# An antibody Fv against pyridoxamine 5'-phosphate oxidase

## The starting interface

The target was pyridoxamine 5'-phosphate oxidase from an Actinomycetes bacterium.

Target sequence: MPSPRMTEDEIWSFITDSHSGVMTTLRRDGSPVSLPLWFVCLDRQIYCRTRGKKLDRIRHDSRAAFLVEAGLKWGELKAVHLSGIAEIVDIDADLAQRFREETALKYTGFRTANEDMPTETAAHYRESMGGIVRFTPTGKILNWDNAKLQ

Starting Fv: VH: EVQLLESGGGVVQPGGSLRLSCAASGFTFDDYFINWVRQAPGRGLEWVSAINWMFELIYYADSVKGRFTISRDNSKNTLYLQMNSLRAEDTAVYYCAKRPFPSRHRSKDNYEDYWGQGTLVTVSS VL: DIVMTQSPLSLPVTPGEPASISCRSSQSLPSSRYDTRFDWYLQKPGQSPQLLIYLVSNRYSGVPDRFSGSGSGTDFTLKISRVEAEDVGVYYCMQSNLRSTTFGQGTRLEIK

In silico complex, binder last:
Amino acid sequence: MPSPRMTEDEIWSFITDSHSGVMTTLRRDGSPVSLPLWFVCLDRQIYCRTRGKKLDRIRHDSRAAFLVEAGLKWGELKAVHLSGIAEIVDIDADLAQRFREETALKYTGFRTANEDMPTETAAHYRESMGGIVRFTPTGKILNWDNAKLQ
Amino acid sequence: EVQLLESGGGVVQPGGSLRLSCAASGFTFDDYFINWVRQAPGRGLEWVSAINWMFELIYYADSVKGRFTISRDNSKNTLYLQMNSLRAEDTAVYYCAKRPFPSRHRSKDNYEDYWGQGTLVTVSS
Amino acid sequence: DIVMTQSPLSLPVTPGEPASISCRSSQSLPSSRYDTRFDWYLQKPGQSPQLLIYLVSNRYSGVPDRFSGSGSGTDFTLKISRVEAEDVGVYYCMQSNLRSTTFGQGTRLEIK
Repeated sequence: MPSPRMTEDEIWSFITDSHSGVMTTLRRDGSPVSLPLWFVCLDRQIYCRTRGKKLDRIRHDSRAAFLVEAGLKWGELKAVHLSGIAEIVDIDADLAQRFREETALKYTGFRTANEDMPTETAAHYRESMGGIVRFTPTGKILNWDNAKLQ
Repeated sequence: EVQLLESGGGVVQPGGSLRLSCAASGFTFDDYFINWVRQAPGRGLEWVSAINWMFELIYYADSVKGRFTISRDNSKNTLYLQMNSLRAEDTAVYYCAKRPFPSRHRSKDNYEDYWGQGTLVTVSS
Repeated sequence: DIVMTQSPLSLPVTPGEPASISCRSSQSLPSSRYDTRFDWYLQKPGQSPQLLIYLVSNRYSGVPDRFSGSGSGTDFTLKISRVEAEDVGVYYCMQSNLRSTTFGQGTRLEIK
């Protein structure tokens, strides 16, 4: 009987290949905020550079979730949901290099160059440079791939 | 039209220096890996160096580490290869190239291949 | 560094006949969709190199469908189903792992 369940290798391949994901963080009152972001996978952990209120929420409450999904037709729908912990990390030179390399592997050609941005927007991004966040999954990974039911 | 133009080649004695330039038109270097590749007369292709300015990544072949420095002038959309302590084996045509850099997501620009015509560097006594 | 070894180094071919060029890497190359950075280049006489195949098997824009690439791990192959006179030149395989790029030594294809 076919199952829509992915193996662990399939799960991480899907997450790695997804262009963006949705990270959910918590306000002080426990209400969720879900926002899209760019990310890379290193050692089956999710790394992203982020800034502003997302960092503040993570400092206050490390509980987080991460979702990737794909597909337009019902038979192509595919998703992975991770529950876990988000942490602002200081990474050593070797990990920083791996992060830049994996980010380049994933996003080269997709960024707006600074000279192509409006001047006010470029200055804002430079002034509000953020930190690196590591998301570590905990517990069961919810997943399905409808193509497996065909 | 996308074009890459190398310049700065010439004849130099061993131990000397040259600075090669690669000028781009029709695109900017920022978010791409741009390469220097060389070819000794009658020989095959040898990669020399690459840079992606946006991600602060610069790489060199072992044969040129410590002697060659790749850099960029954002105001001129120009890439430089500073070659110091030149040796006879550095004699080659030097190409500047934007080669496909596969990302996990397809972008038309990531799969473009553009090479300059090359500039000849001759290191001889 | 990863060494790329091409075979044969010289390939005389009768026009209209198939041709095949092998390239072997000294280390297994990654097999995930976007991590196998293996390309084929053609350098025609007097010209700069031009891309034929990227990511093992994808034909570059404008490359005729008589060219195909395949392979995984350490063994890669370029095939030309029917050689034409314009295909004359030196073929290079190439791998890249961000930190370094290496080319094979080249295969000279000639019409006999």

All structures and binding changes were computed, not measured in a laboratory. Numbering is sequential along each chain. Antibody residues carry VH or VL, and unprefixed residues are the target's.

The Fv sat across the target's Arg100–Tyr107 helix and the following Thr108–Arg111 loop. CDR-H2 and CDR-L3 met at Glu101, CDR-H1 touched the loop, and CDR-H3 reached over to Asp17 and His19. Each design was compared with the parent sequence, the best found up to that point.

## The helix face around Glu101

The first design paired VH Y59K with VH P102L. VH Tyr59 had hydrogen-bonded to Glu101, while VH Pro102 had no stable contact. Predicted binding was diminished, and the model could not place the Fv reliably. Lysine complements glutamate's charge but may have lacked the ring's fixed geometry; losing proline could also have loosened CDR-H3.

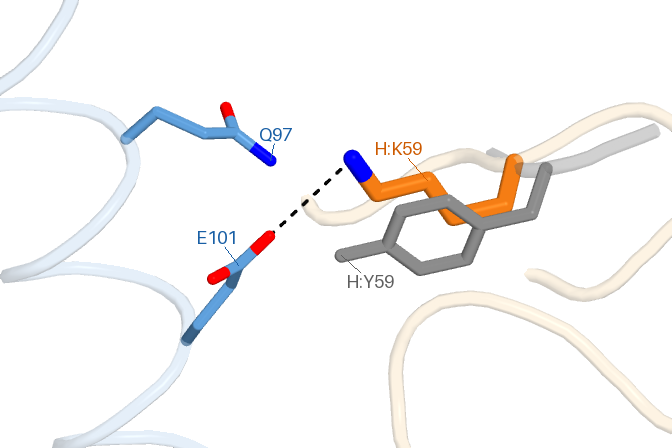
VH Y59K near Gln97 and Glu101, with the old side chain gray, the new one orange and target residues blue. Throughout, dashed lines are the polar contacts of just the one model drawn; the text counts only contacts that most of the models share.

VH F33P and VH S103H replaced residues resting against Ala104 and Lys106, respectively. Their effect on predicted binding was essentially nil, and the parent sequence stayed. The proline only grazed Thr108, but the histidine and VH Asn52 gained hydrogen bonds to it, perhaps compensating.

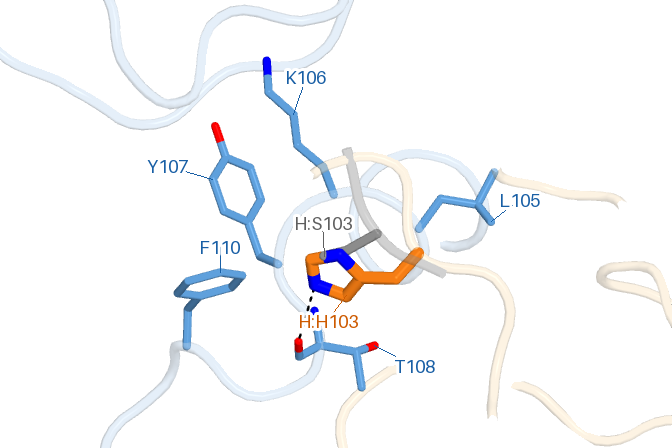
VH S103H beside Lys106 and Thr108.

VH F33N came with VL L98F, where the leucine had lain against Glu101 and Leu105. Predicted binding dropped, with no dependable pose. Since VH Phe33 had already been replaced without net cost, crowding at VL 98 was plausible, although asparagine itself could have been unsuitable.

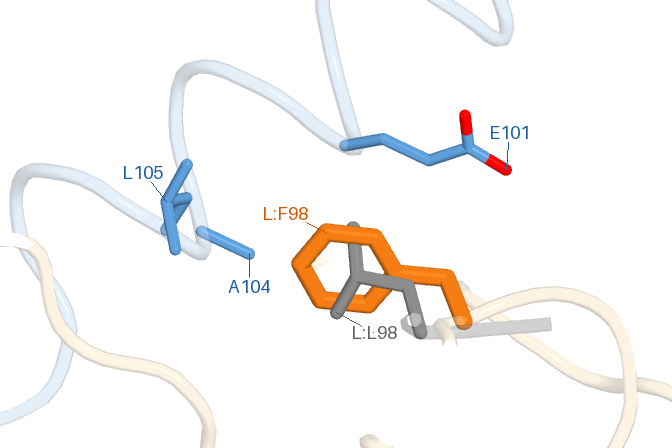
VL L98F beside Glu101, Ala104 and Leu105.

VH L57R and VH S107D put charges where leucine had touched Arg100 and Glu101, and serine had touched Phe110. This design was predicted to bind far worse, and its placement was uncertain. The arginine may have been repelled by Arg100, or the aspartate poorly solvated beside Phe110.

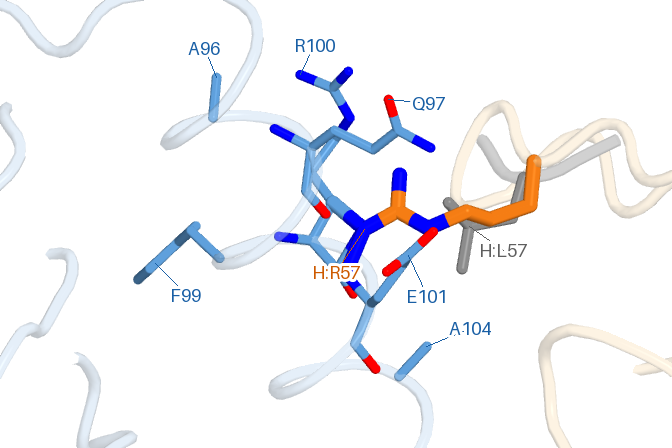
VH L57R near Arg100 and Glu101.

VH Y59R and VL R99Y exchanged the side chains of Glu101's hydrogen-bond and salt-bridge partners. With both, the Fv was predicted to bind worse, and no reliable pose emerged. The two groups apparently could not swap places.

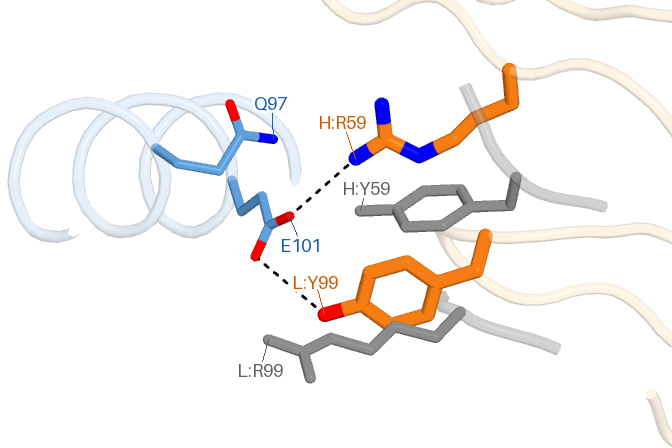
VH Y59R and VL R99Y near Gln97 and Glu101.

## CDR-H1 and the contacts along CDR-H3

VH D31E lengthened an aspartate that had hydrogen-bonded to the Gly109–Arg111 backbone, and VH R99L replaced a residue without steady contact. Given these, the model expected improved binding, and both entered the parent sequence. The glutamate kept only the Arg111 backbone bond, VH Tyr32 met Gly109, and VH Phe33 left Ala104. These contacts did not explain the gain.

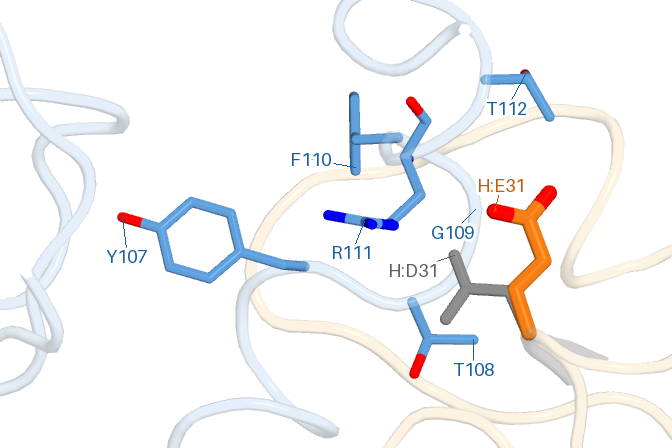
VH D31E beside Gly109, Phe110 and Arg111.

VH Y59Q, VH S103P and VL L98Y altered the Glu101 hydrogen-bond partner, a serine grazing Leu105, and the leucine against Glu101 and Leu105. Predicted binding was greatly diminished, without a trustworthy pose. Disruption around Glu101 was one possible cause, and a proline-constrained CDR-H3 another.

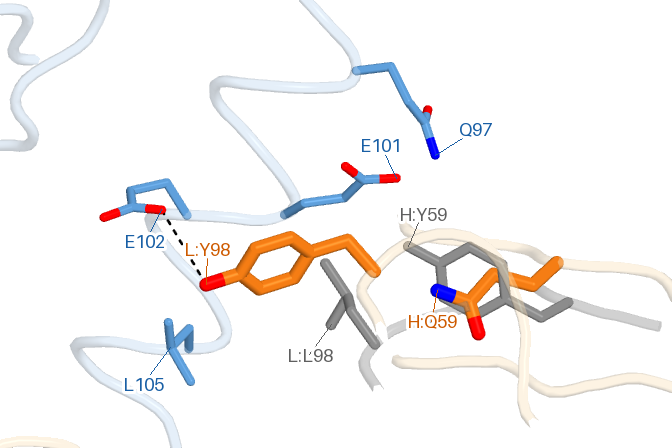
VL L98Y and VH Y59Q near Glu101 and Leu105.

VH Y32Q and VL R33N replaced residues touching Gly109 and Thr16, respectively. They did little to predicted binding and were not kept. Both new side chains made only faint contact, but VH Glu31 gained backbone bonds to Gly109 and Phe110, possibly offsetting the losses.

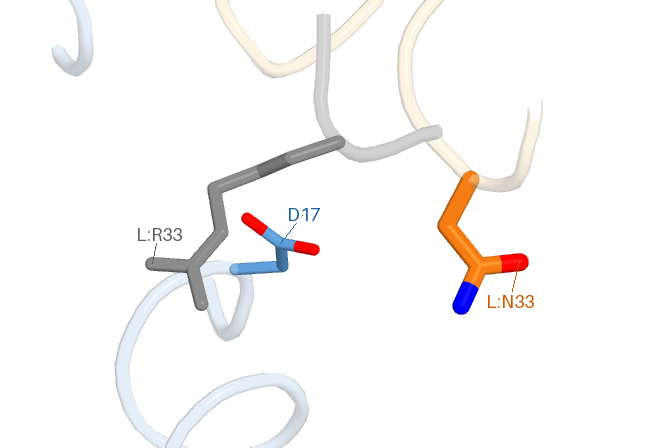
VL R33N near Asp17, with the old binder laid onto the new pose.

VH F101Y changed a ring covering Ala104, Leu105 and Thr108, while VH H105R changed a histidine touching Phe110 and bonded to Asp17's backbone. Predicted binding stayed level, so the parent sequence stood. The tyrosine retained only Thr108, the arginine hydrogen-bonded to His19, and VH Arg104 lost its Asp17 salt bridge. The loop seemed to trade contacts evenly.

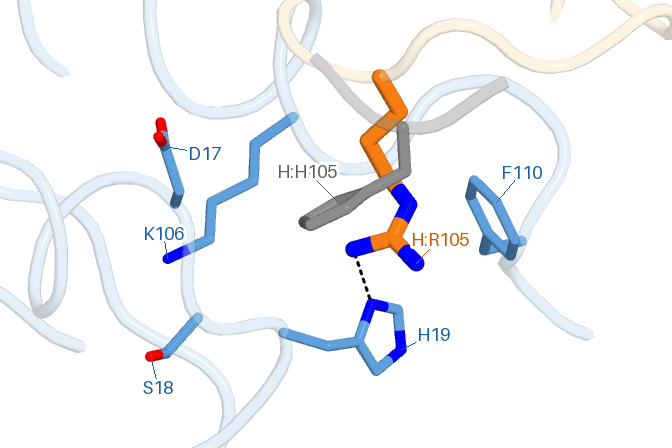
VH H105R among Asp17, His19 and Phe110.

## CDR-H2 and the Thr108–Arg111 loop

VH M54L, VH F55L and VH R106Y came together. The methionine had touched Arg111, the phenylalanine had spanned Thr103, Ala104, Tyr107 and Thr108, and the arginine had brushed Phe110. This design was predicted to bind better, and all three were carried forward. VH Leu54 kept Arg111, and VH Tyr106 remained peripheral. VH Leu55 covered just Thr103 and Ala104 but made a backbone hydrogen bond to Arg100, previously made by VH Glu56. The smaller side chain may have seated CDR-H2 better.

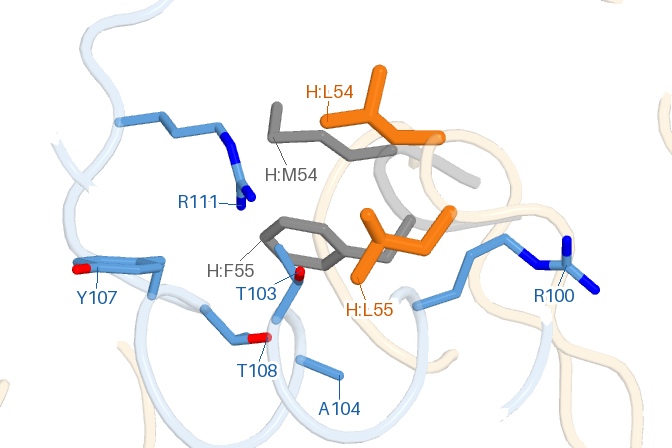
VH F55L and VH M54L near Arg100, Thr103, Ala104 and Arg111.

VH L55Y and VH Y59F changed that leucine and Glu101's tyrosine partner, while VH N110D changed an asparagine bonded to Thr108's backbone. With these, the Fv was expected to bind far worse. VH Tyr55 kept the leucine's contacts, but the hydrogen bonds from VH 59 and VH 110 disappeared. Missing donors were the likely explanation, since phenylalanine lacks the hydroxyl and aspartate the amide.

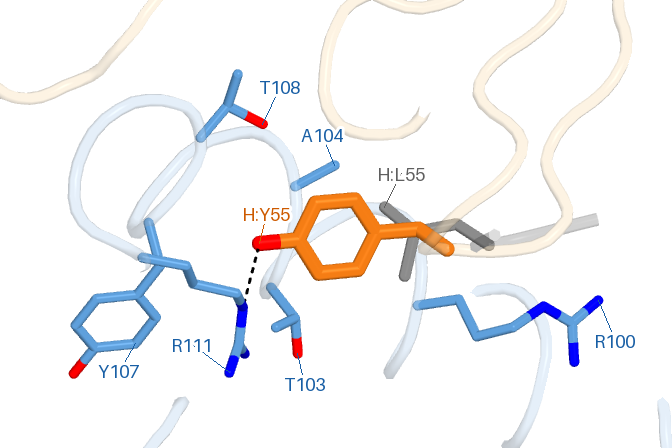
VH L55Y beside Arg100, Thr103 and Ala104.

VH Y32F removed the hydroxyl from a ring against Thr108 and Gly109, and VL T101I changed a residue without lasting contact. The model expected improved binding, and both joined the parent sequence. The ring kept its contacts, and VH Glu56 gained a salt bridge to Arg126. Either substitution might have acted indirectly.

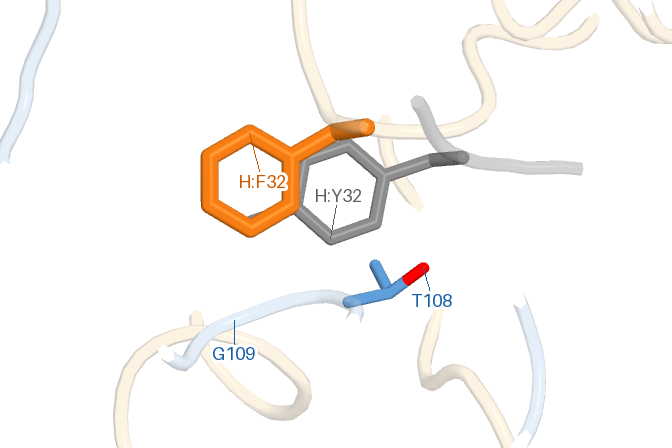
VH Y32F against Thr108 and Gly109.

VH E31D and VH L55F restored starting residues, alongside VH N110S. The outgoing residues had held an Arg111 salt bridge, the Arg100 backbone bond and the Thr108 backbone bond, respectively. Predicted binding was sharply diminished. All those interactions vanished, as did the Arg126 salt bridge and VH Ser107's bond to Gly109. Broader contact by the aspartate and phenylalanine apparently could not compensate.

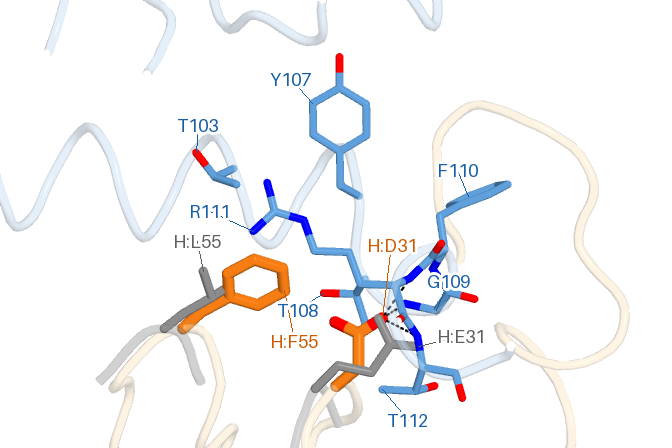
VH L55F and VH E31D near Thr103, Tyr107 and Arg111.

VH T28S trimmed a residue skimming Glu115, and VH S107D replaced the serine touching Phe110 and bonded to Gly109's backbone. The pair greatly reduced predicted binding. VH Ser28 made no steady contact, and the aspartate kept only Phe110. As the threonine had been marginal and VH S107D had accompanied a large loss before, the aspartate was the likelier cause.

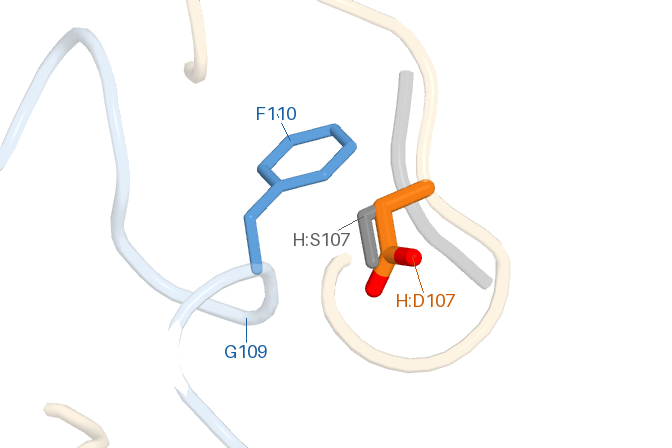
VH S107D beside Gly109 and Phe110.

## The rim and the flanking arginines

VH Y111E and VL Y34R replaced tyrosines with no persistent target contact. Predicted binding rose, and both were added to the parent sequence. Neither new residue made steady contact, so the interface offered no explanation.

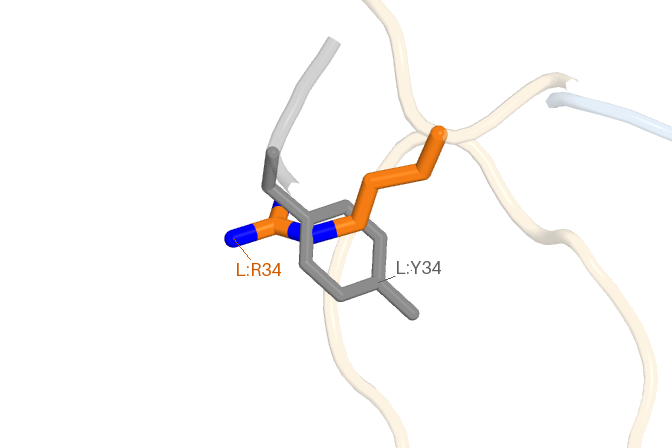
VL Y34R, with the old binder laid onto the new pose and no target residue close enough to draw.

VH L54D, VH S103R and VH R104K were combined. The leucine had touched Arg111, and the serine had grazed Leu105 and Thr108. The arginine had formed a salt bridge with Glu102, bonded backbone to backbone with Leu105 and touched Lys106. This design was predicted to bind far worse and had no reliable pose. Lost nonpolar contact, crowding or lysine's shorter reach could each have contributed.

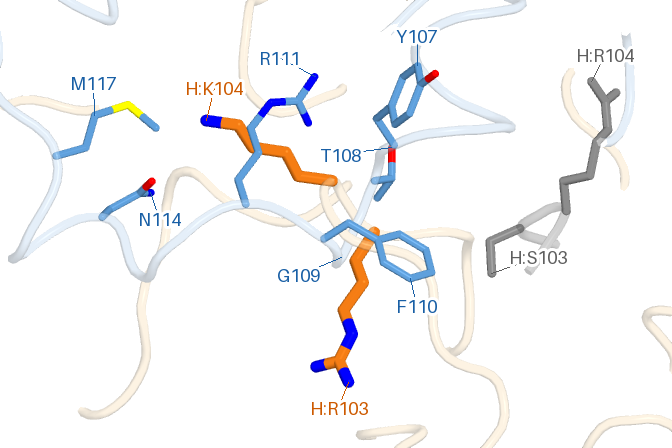
VH R104K and VH S103R near Thr108, Phe110 and Arg111, with the variant laid onto the earlier design's pose.

VH F32Y returned the hydroxyl to the ring against Thr108 and Gly109, and VH W53I replaced a tryptophan touching Arg126. The Fv was predicted to bind about the same, and neither was kept. The ring's contacts faded and the isoleucine made no stable one, suggesting that neither site was decisive.

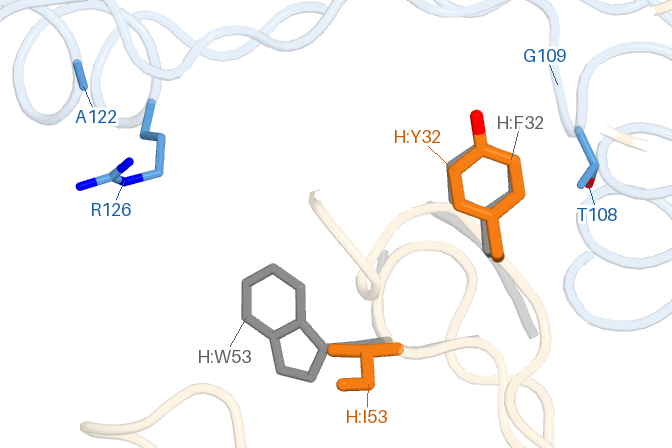
VH F32Y and VH W53I near Thr108, Gly109 and Arg126.

## The resulting Fv

The best design carried VH D31E, Y32F, M54L, F55L, R99L, R106Y and Y111E, plus VL Y34R and T101I. It was predicted to bind far better than the starting Fv, with a confidently modelled interface.

Best sequence: VH: EVQLLESGGGVVQPGGSLRLSCAASGFTFDEFFINWVRQAPGRGLEWVSAINWLLELIYYADSVKGRFTISRDNSKNTLYLQMNSLRAEDTAVYYCAKLPFPSRHYSKDNEEDYWGQGTLVTVSS VL: DIVMTQSPLSLPVTPGEPASISCRSSQSLPSSRRDTRFDWYLQKPGQSPQLLIYLVSNRYSGVPDRFSGSGSGTDFTLKISRVEAEDVGVYYCMQSNLRSITFGQGTRLEIK

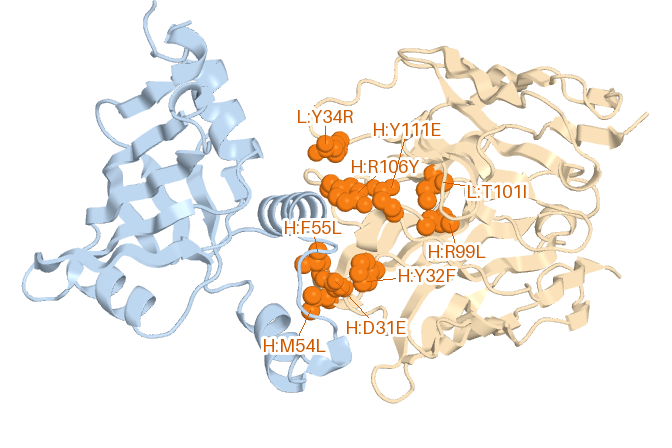
The final complex, with the target pale blue, the binder pale orange and side chains that differ from the start as orange spheres.

## What the target wants

No substitution was tested alone, so these preferences are inferences. Along the helix, the predictions favored a tyrosine donor at VH 59 and arginine at VL 99 for Glu101, with arginine at VH 104 for Glu102. They favored leucines at VH 55, VH 57 and VL 98 against the helix surface, and an aromatic ring at VH 101 by Thr108.

At the loop, they favored small, neutral hydrogen-bonding side chains, VH Ser107 and VH Asn110, for the backbone of Gly109 and Thr108. Arg111 appeared to suit glutamate at VH 31 and a nonpolar neighbor at VH 54. VH 32, 53 and 105 looked more tolerant.

The predictions argued against replacing VH Tyr59, putting an aromatic ring at VL 98, placing aspartate at VH 107 or giving up VH Asn110. Broader contact did not appear to make up for losing these well-placed polar interactions.